Target, cytidine deaminase from unclassified Cryomorphaceae: MNIQVPIEVVERSELSARQRELLEQAIGALDHAHAPYSGFRVAAAARLANGQIVTGTNQENASYPVGICAERVALSAVNSIAPGARILEMVVTYRPSSGPGHTPLAPCGMCRQALVEQHVRQKDALGLMLAAESGPVWLVGNASDLLPLAFTPSDLD
Starting binder, a 72-residue minibinder: GKEKELRRKKRYLKHKLFFIFQFFQSQLFLIEKNKKKLSKEKYERKKISAEYTFEEDLIQYKIIAKLILKDF

The predicted pose of the binder on its target:
């Protein structure tokens, strides 16, 4: 089976003003991460259809199962602050303790599943930007493409 | 010091890997639990997709581990 995920690679200068603002909000949030165990900070920012931007940062815990990734913090916050809101685009960025990264990273499988659930809940695709603090940006037009053939609520009926 | 920091990072990475395995097992469990509702072809494709996602998780884990341990 061949699985293909369309990813567009762009330079930061090619981002729209809205995309640059969203990325800047995520980068600005990196210092809010709680990552004393890994030193690996991650931030996410979501732009809602109503114009709001909601951020999330990874929150590590001494009991590691309690920790939550930046993407899931942001998704949870959106659905608590503005239930029923449509997320248009989300960005994920990171900063290792060794210094700024230069190459985007993809979300983990759990966060990919959470993005699929958001797509189903809002009944519309959301875009995803993956970026380090510098370097090119990876654009995924539909975040659900990162988890092909995913479990959805319909599989549980 | 650096020794304590390295031990914390290694412990964190062990638990992260454990969660990657747990997520994979959870996906397999759900596929098996719903087997009767799925055609044979859909069942096999979901298993292949879960395996693909697990392999992707391991690739990202290795990249992240290098970044976390870069100064050691």
């Amino acid at each position: 089976m061949n699985i293909q995920v369309p990813i567009e690679v762009v330079e930061r200068s090619e981002l729209s003003a809205r995309q640059r603002e969203l990325l800047e909000q995520a980068i600005g949030a990196l210092d809010h991460a709680h990552a004393p165990y890994s030193g690996f900070r991650v931030a996410a920012a979501a732009r809602l259809a109503n114009g709001q931007i909601v951020t999330g940062t990874n929150q590590e815990n001494a009991s590691y199962p309690v920790g939550i990734c930046a993407e899931r913090v942001a998704l949870s916050a959106v659905n608590s602050i503005a239930p029923g809101a449509r997320i248009l685009e989300m960005v994920v960025t990171y900063r290792p303790s060794s210094g700024p990264g230069h190459t985007p990273l993809a979300p983990c499988g759990m966060c990919r599943q959470a993005l699929v659930e958001q797509h189903v809940r809002q009944k519309d695709a959301l875009g995803l930007m993956l970026a380090a603090e510098s370097g090119p940006v990876w654009l995924v037009g539909n975040a659900s493409d990162l988890l092909p053939l995913a479990f959805t609520p319909s599989d549980l009926d | 010091g650096k020794e304590k920091e390295l031990r914390r990072k290694k412990r964190y990475l062990k638990h992260k890997l454990f969660f990657i395995f747990q997520f994979f097992q959870s996906q397999l469990f759900l596929i098996e639990k719903n087997k009767k509702k799925l055609s044979k072809e859909k069942y096999e494709r979901k298993k292949i997709s879960a395996e693909y996602t697990f392999e992707e998780d391991l690739i990202q884990y290795k990249i992240i581990a290098k970044l976390i341990l870069k100064d050691f």

All the structures and binding effects described here are computed predictions, not measurements.

Q: With respect to the target, does the mutant with alanine in place of Thr53 bind more tightly than the best design so far, which is the starting design?

A: No, binding is predicted to be essentially unchanged. Thr53 sits on the binder's second helix and rests against the target's Leu147. Alanine only grazes that leucine. The lost contact is small, which probably explains why so little changes. The starting design stays the best so far.

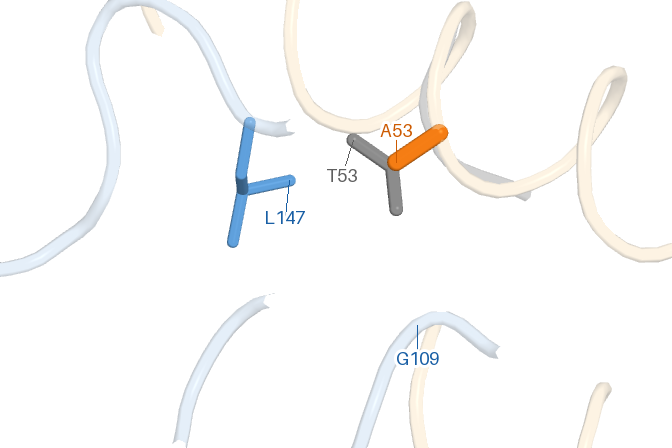
Alanine in place of Thr53, with the old side chain in gray, the new one in orange and the target's Gly109 and Leu147 in blue. The close-ups each come from a single predicted structure, whose polar contacts are dashed; the discussion ignores those that don't recur across predictions.

Q: Would lysine in place of Ile31 make the binder better?

A: Probably not; it is predicted to be far worse. Ile31, on the first helix, makes only slight contact with the target's Phe151, and the lysine mutant has no dependable predicted placement on the target. So small a contact doesn't explain so large a drop. One possibility is that a charge is poorly tolerated where a greasy side chain sat. The swap is dropped.

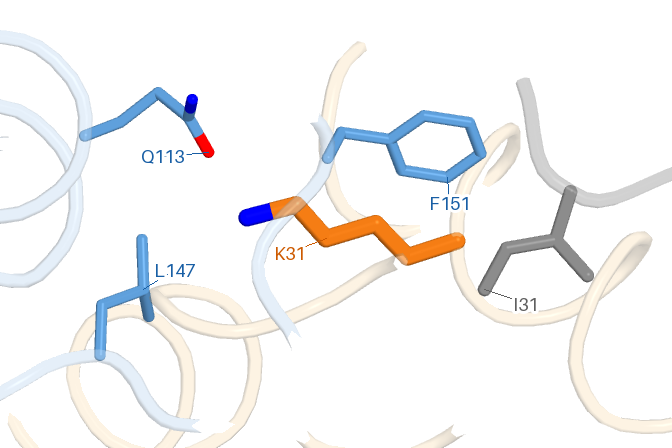
Lysine in place of Ile31, laid onto the earlier design's pose, near the target's Gln113, Leu147 and Phe151.

Q: Would you kindly let me know whether the mutant with histidine in place of Asn34, glutamine in place of Arg45 and asparagine in place of Gln60 is predicted to be an improvement on the best design so far?

A: Yes, an improvement is predicted. On the first helix, His34 now rests on the target's Leu156, where Asn34 made only slight contact with Phe151 and Asp155. On the second, Gln45 keeps Arg45's contact with Leu149, and Asn60 keeps the hydrogen bond to the backbone of Ala106 but not the packing on it. His34's new contact may help, but the three swaps came together, so none can claim the gain. All three are carried forward.

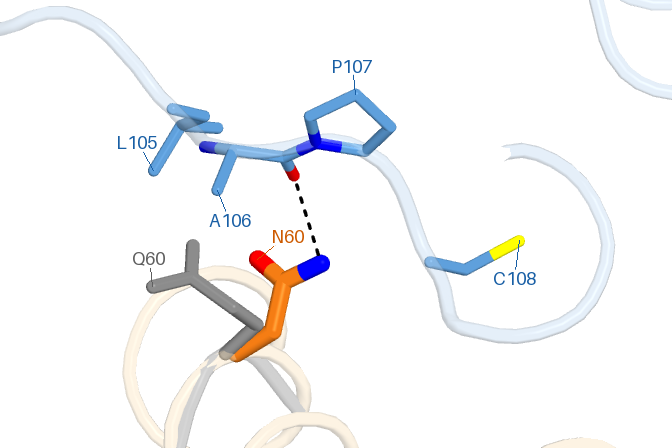
Asparagine in place of Gln60, beside the target's Leu105, Ala106, Pro107 and Cys108.

Q: Classify the effect of histidine in place of Gln27 on interface affinity: enhancing, neutral or detrimental?

A: Detrimental, by prediction. Gln27, on the first helix, lightly touches the target's Gln113. His27 packs against Phe151 instead, yet the mutant ranks worse. The contacts don't explain this; a new aromatic contact evidently isn't enough to guarantee a gain. Gln27 stays.

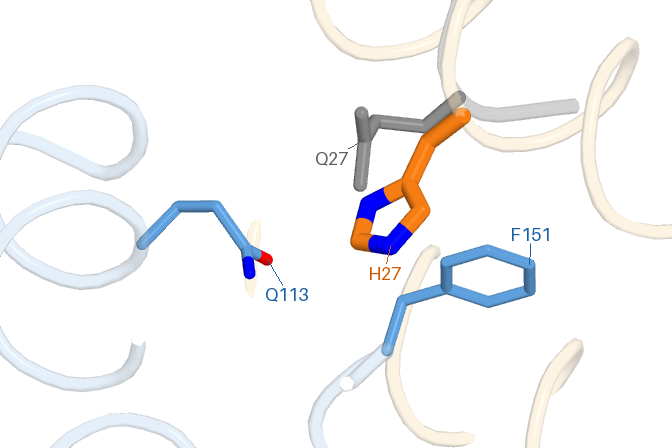
Histidine in place of Gln27, with the target's Gln113 and Phe151.

Q: Does the mutant with serine in place of Arg11, tyrosine in place of Glu56 and valine in place of Asp57 bind the target more tightly than the best design so far?

A: No; binding is predicted to be far weaker, and the model can't settle on a placement for the binder. Before the swaps, Glu56 on the second helix forms a salt bridge with the target's Arg112, and its neighbor Asp57 hydrogen-bonds to the backbone of Gly109. Arg11, on the first helix, just reaches Tyr64. Neither tyrosine nor valine carries the negative charge it replaces, a likely part of the loss, though the three swaps can't be separated. None is kept.

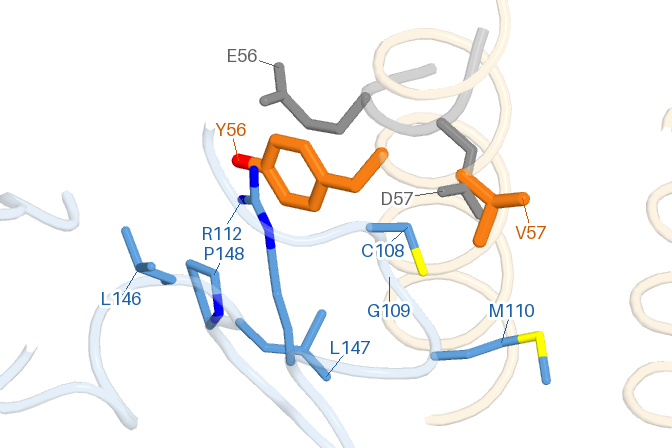
Tyrosine in place of Glu56 and valine in place of Asp57, with the target's Cys108, Gly109, Met110, Arg112, Leu146, Leu147 and Pro148.

Q: Would tryptophan in place of Glu5, alanine in place of Lys37 and arginine in place of Tyr52 make the binder better?

A: Probably not; it is predicted to be far worse. On the first helix, Trp5 merely skims the target's Pro36, where Glu5 had no steady contact, while Ala37 gives up Lys37's hydrogen bonds to the backbone of Leu156 and Asp157. On the second, Tyr52 packs on Ile3 and Pro148, but Arg52 only brushes Met1, Ile3 and Val5. Lost contacts at 37 and 52 may both contribute; the combination doesn't say which matters. All three swaps are dropped.

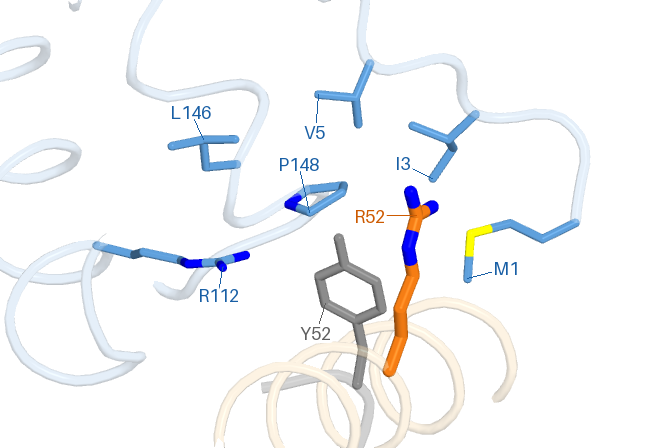
Arginine in place of Tyr52, near the target's Met1, Ile3, Val5, Arg112, Leu146 and Pro148.

Q: Is the mutant with histidine in place of Phe19, leucine in place of Phe23 and isoleucine in place of Glu56 predicted to be an improvement on the best design so far?

A: No, a large step backward is predicted, with no reliable placement on the target. In the best design so far, Phe23 on the first helix packs on the target's Gly109 and Met110, and Glu56 on the second pairs with Arg112. Phe19, also on the first helix, has no steady contact at this stage. Isoleucine can't form a salt bridge with Arg112, which probably hurts, but the swaps at 19 and 23 may share the blame. The earlier design stands.

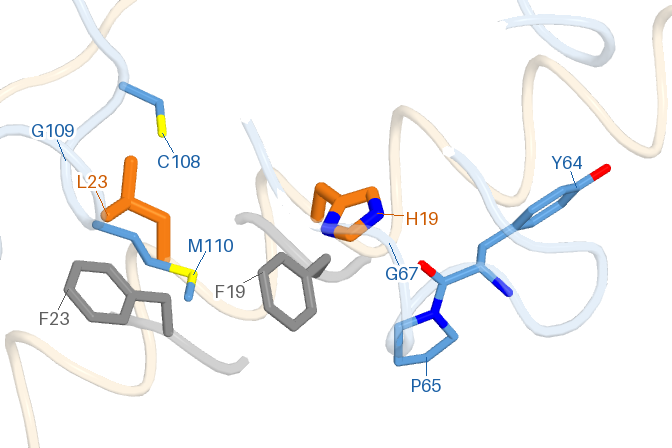
Leucine in place of Phe23 and histidine in place of Phe19, laid onto the earlier design's pose, with the target's Tyr64, Pro65, Gly67, Cys108, Gly109 and Met110.

Q: How would you classify the effect of aspartate in place of Tyr52 on interface affinity: enhancing, neutral or detrimental?

A: Neutral, by prediction. Tyr52's packing on the target's Ile3 and Pro148 disappears, and Asp52 has no steady contact of its own. Several contacts elsewhere shift, some gained and some lost, which may balance the account. It follows that losing the tyrosine doesn't by itself explain the poor result of the earlier mutant carrying Arg52. Tyr52 stays in the best design so far.

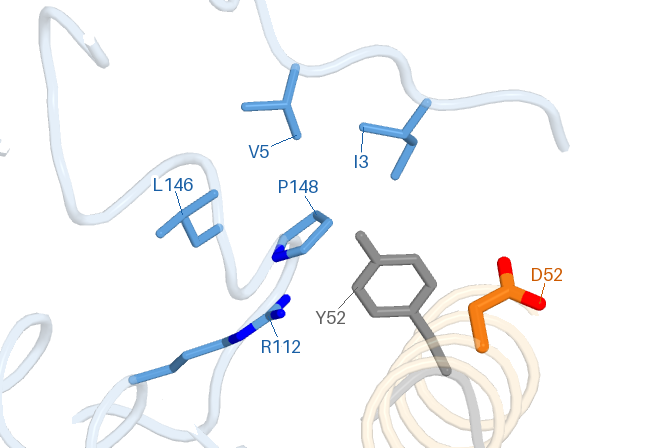
Aspartate in place of Tyr52, with the target's Ile3, Val5, Arg112, Leu146 and Pro148.

Q: Does the mutant with methionine in place of Ile63 bind the target more tightly than the best design so far?

A: No, binding is predicted to be essentially unchanged. Ile63, on the second helix, packs on the target's Leu105, and so does Met63. One greasy side chain replaces another against a greasy partner, which likely accounts for the tie. Ile63 is retained.

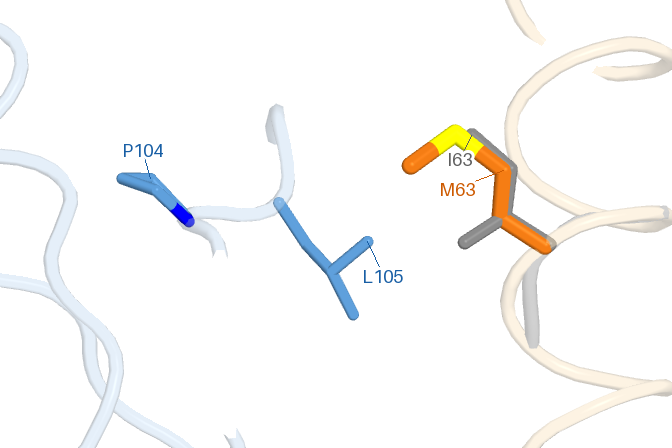
Methionine in place of Ile63, against the target's Pro104 and Leu105.

Q: Would histidine in place of Lys46 make the binder better?

A: Probably, yes; the mutant is predicted to be better. Lys46, on the second helix, has a salt bridge with the target's Asp155, a hydrogen bond to the backbone of Ala150, and packing on Ala150 and Phe151. His46 gives up the salt bridge but hydrogen-bonds to Asp155 and to the backbone of Leu149, and packs on Phe151 and Asp155. Its flat aromatic ring, able to be both polar and packed, may suit this mixed spot. His46 joins the best design so far.

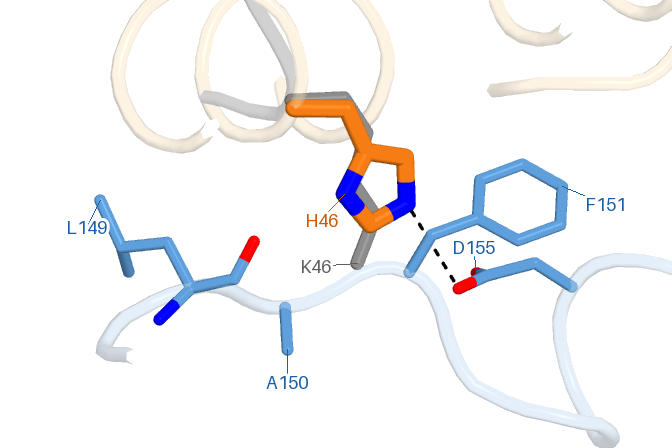
Histidine in place of Lys46, among the target's Leu149, Ala150, Phe151 and Asp155.

Q: Would you let me know whether phenylalanine in place of Tyr12, serine in place of Phe19 and isoleucine in place of Leu30 are together predicted to improve on the best design so far?

A: No, the two are predicted to be roughly equal. All three positions lie on the first helix. Phe12 keeps Tyr12's contacts with the target's Tyr37, Ser38, Glu60 and Tyr64, and Ile30 keeps Leu30's contact with Phe151. Ser19 loses Phe19's packing on Tyr64 and Pro65. The preserved contacts may cushion that loss, though the swaps could also offset one another. None is carried forward.

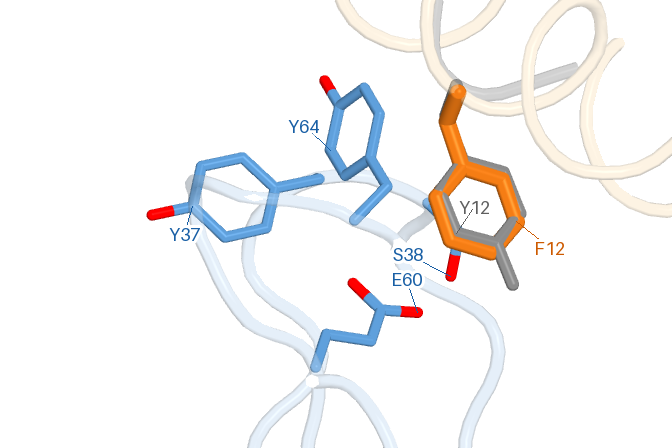
Phenylalanine in place of Tyr12, with the target's Tyr37, Ser38, Glu60 and Tyr64.

Q: Classify the effect of serine in place of Phe19, lysine in place of Gln45 and glycine in place of His46: enhancing, neutral or detrimental to interface affinity?

A: Strongly detrimental, by prediction; the mutant has no trustworthy placement. Gln45 packs on the target's Leu149, and His46 contacts Leu149, Phe151 and Asp155. Glycine has no side chain to replace those contacts, a probable cost. Ser19 also appeared in the preceding mutant, which held level, so suspicion falls more on 45 and 46, without separating them. The best design so far is unchanged.

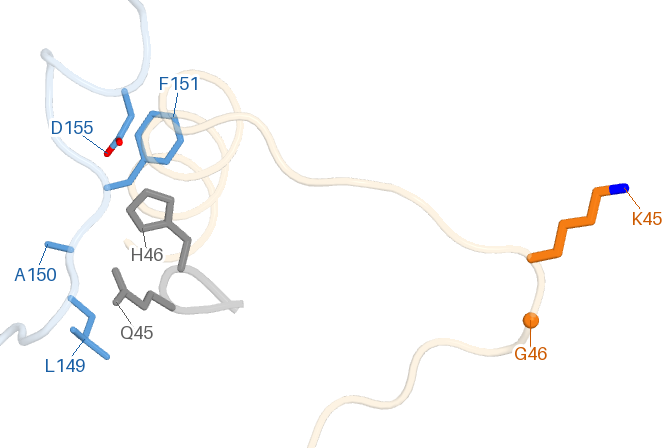
Glycine in place of His46 and lysine in place of Gln45, laid onto the earlier design's pose, with the target's Leu149, Ala150, Phe151 and Asp155.

Q: Does the mutant with lysine in place of Arg11, methionine in place of Gln27 and arginine in place of Ile68 bind the target more tightly than the best design so far?

A: No; binding is predicted to be far weaker, again without a dependable placement. Arg11 packs on the target's Tyr64, Gln27 lightly meets Gln113, and Ile68, near the end of the second helix, packs on Ser38 and Phe40. Putting a charge beside greasy Phe40 is a plausible cause, but the swaps were never tried apart. All are dropped.

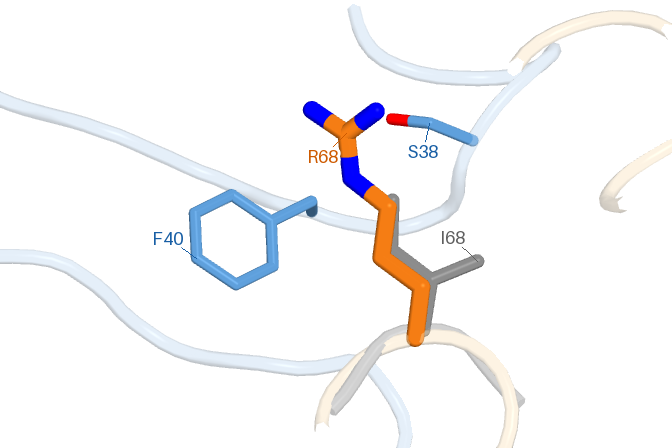
Arginine in place of Ile68, near the target's Ser38 and Phe40.

Q: Would glutamine in place of Asn60 make the binder better?

A: Probably not; it is predicted to look unchanged. This restores the starting design's residue. Either side chain hydrogen-bonds to the backbone of the target's Ala106, and Gln60 also packs on it. The shared hydrogen bond likely explains the tie. It also suggests that Asn60 added little to the earlier three-swap gain, though the surroundings have since changed. Asn60 remains.

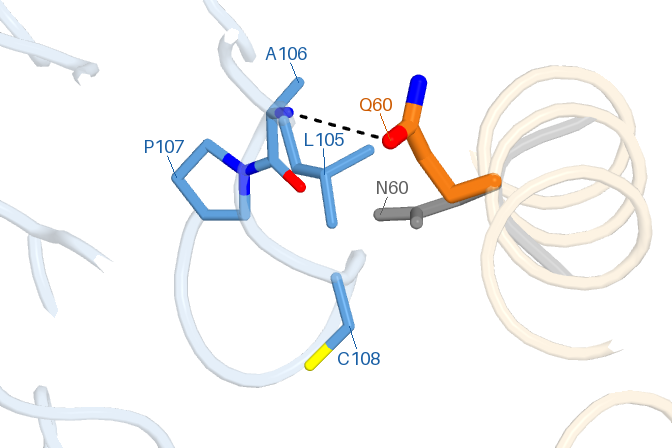
Glutamine in place of Asn60, with the target's Leu105, Ala106, Pro107 and Cys108.

Q: Is the mutant with leucine in place of Gln27 predicted to be an improvement on the best design so far?

A: No, a step backward is predicted. Leu27 loses even the light touch on the target's Gln113, and Tyr52 no longer packs on Ile3. Leucine can't offer the polar group that glutamine can, which may matter beside Gln113, but such slight contact leaves the reason uncertain. Gln27 holds its place.

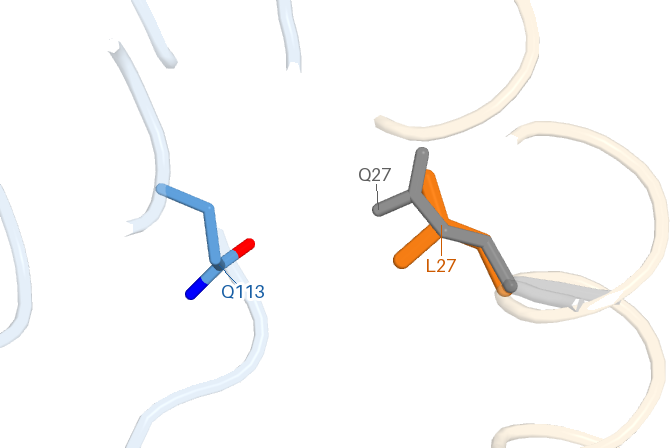
Leucine in place of Gln27, near the target's Gln113.

Q: Classify the effect of aspartate in place of Glu56 on interface affinity: enhancing, neutral or detrimental?

A: Detrimental, by prediction. Asp56 keeps the salt bridge with the target's Arg112 but loses the packing against it. Ser49 also loses a hydrogen bond to the backbone of Leu149. Aspartate has the same charge on a shorter side chain, so reach probably matters here as well as charge. Glu56 stays.

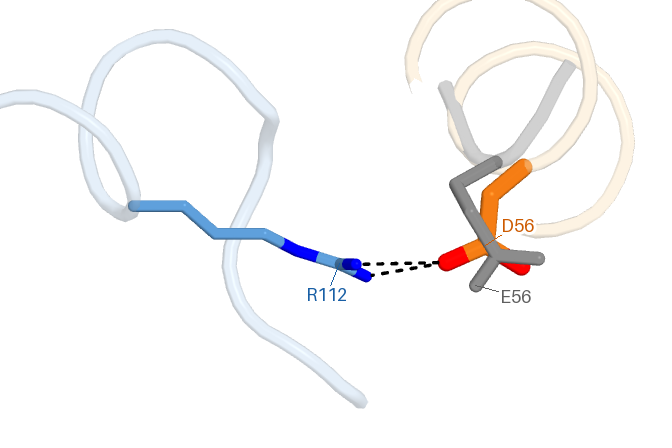
Aspartate in place of Glu56, facing the target's Arg112.

Q: Does the mutant with phenylalanine in place of Arg8, glutamine in place of Lys9 and isoleucine in place of Gln45 bind the target more tightly than the best design so far?

A: No; binding is predicted to be far weaker. Yet Phe8 still packs on the target's Tyr37, and Ile45 on Leu149. Gln9 keeps its contact with Ser38 and bonds to that residue's backbone, but loses Lys9's hydrogen bond to Ser97. Farther away, Ile48 loses Leu149 and Glu56 its packing on Arg112. These changes explain the large drop only in part. The swaps are dropped.

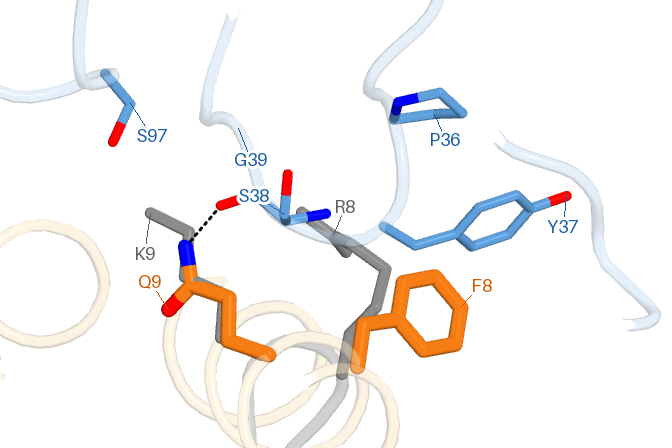
Glutamine in place of Lys9 and phenylalanine in place of Arg8, with the target's Pro36, Tyr37, Ser38, Gly39 and Ser97.

Q: Would tyrosine in place of His34, proline in place of Leu67 and tyrosine in place of Asp71 make the binder better?

A: Probably not; it is predicted to be far worse. Tyr34 still packs on the target's Leu156 and adds Phe151. But Pro67 loses Leu67's packing on Phe40, Tyr94 and Pro96, and Tyr71, in the tail, loses Ser98. Proline fits poorly inside a helix, so Leu67 is the likeliest sore point, though unproven in a triple swap. The best design so far remains the one with His46.

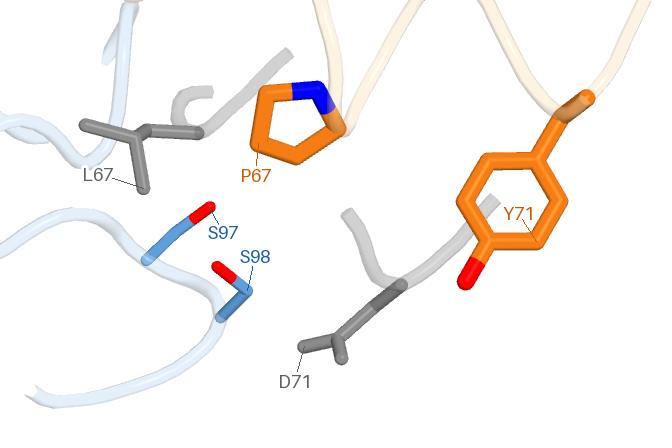
Proline in place of Leu67 and tyrosine in place of Asp71, with the old binder laid onto the new pose, near the target's Ser97 and Ser98.

Q: Which design is best overall, and what does it carry?

A: It is the starting design plus His34, Gln45, Asn60 and His46, predicted to be far better than the start.

Final binder: GKEKELRRKKRYLKHKLFFIFQFFQSQLFLIEKHKKKLSKEKYEQHKISAEYTFEEDLINYKIIAKLILKDF

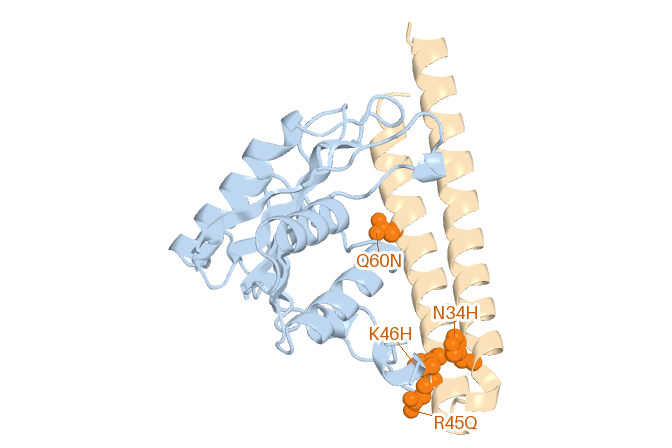
The whole final complex, with the target in pale blue, the binder in pale orange and the side chains that differ from the start as orange spheres.

Q: What does this target want from a binder?

A: The predictions favor two helices with distinct jobs. On the second, position 56 wants a glutamate to reach the target's Arg112: aspartate alone is worse, and tyrosine and isoleucine appear only in mutants that fail badly. Position 46 favors histidine over lysine near Asp155 and Phe151. Toward that helix's end, Ile64, Leu67 and Ile68 offer greasy side chains to Phe40; proline at 67 and arginine at 68 look risky, though each was tried only in company.

On the first helix, position 12 wants an aromatic ring among Tyr37, Ser38, Glu60 and Tyr64, and position 27 favors glutamine over histidine or leucine. Lysine at 31 is best avoided.

Other positions are forgiving. Position 63 accepts isoleucine or methionine against Leu105, position 60 accepts asparagine or glutamine, and position 53 tolerates alanine. Even Tyr52 can become aspartate at no predicted cost. A visible contact, then, isn't always an essential one.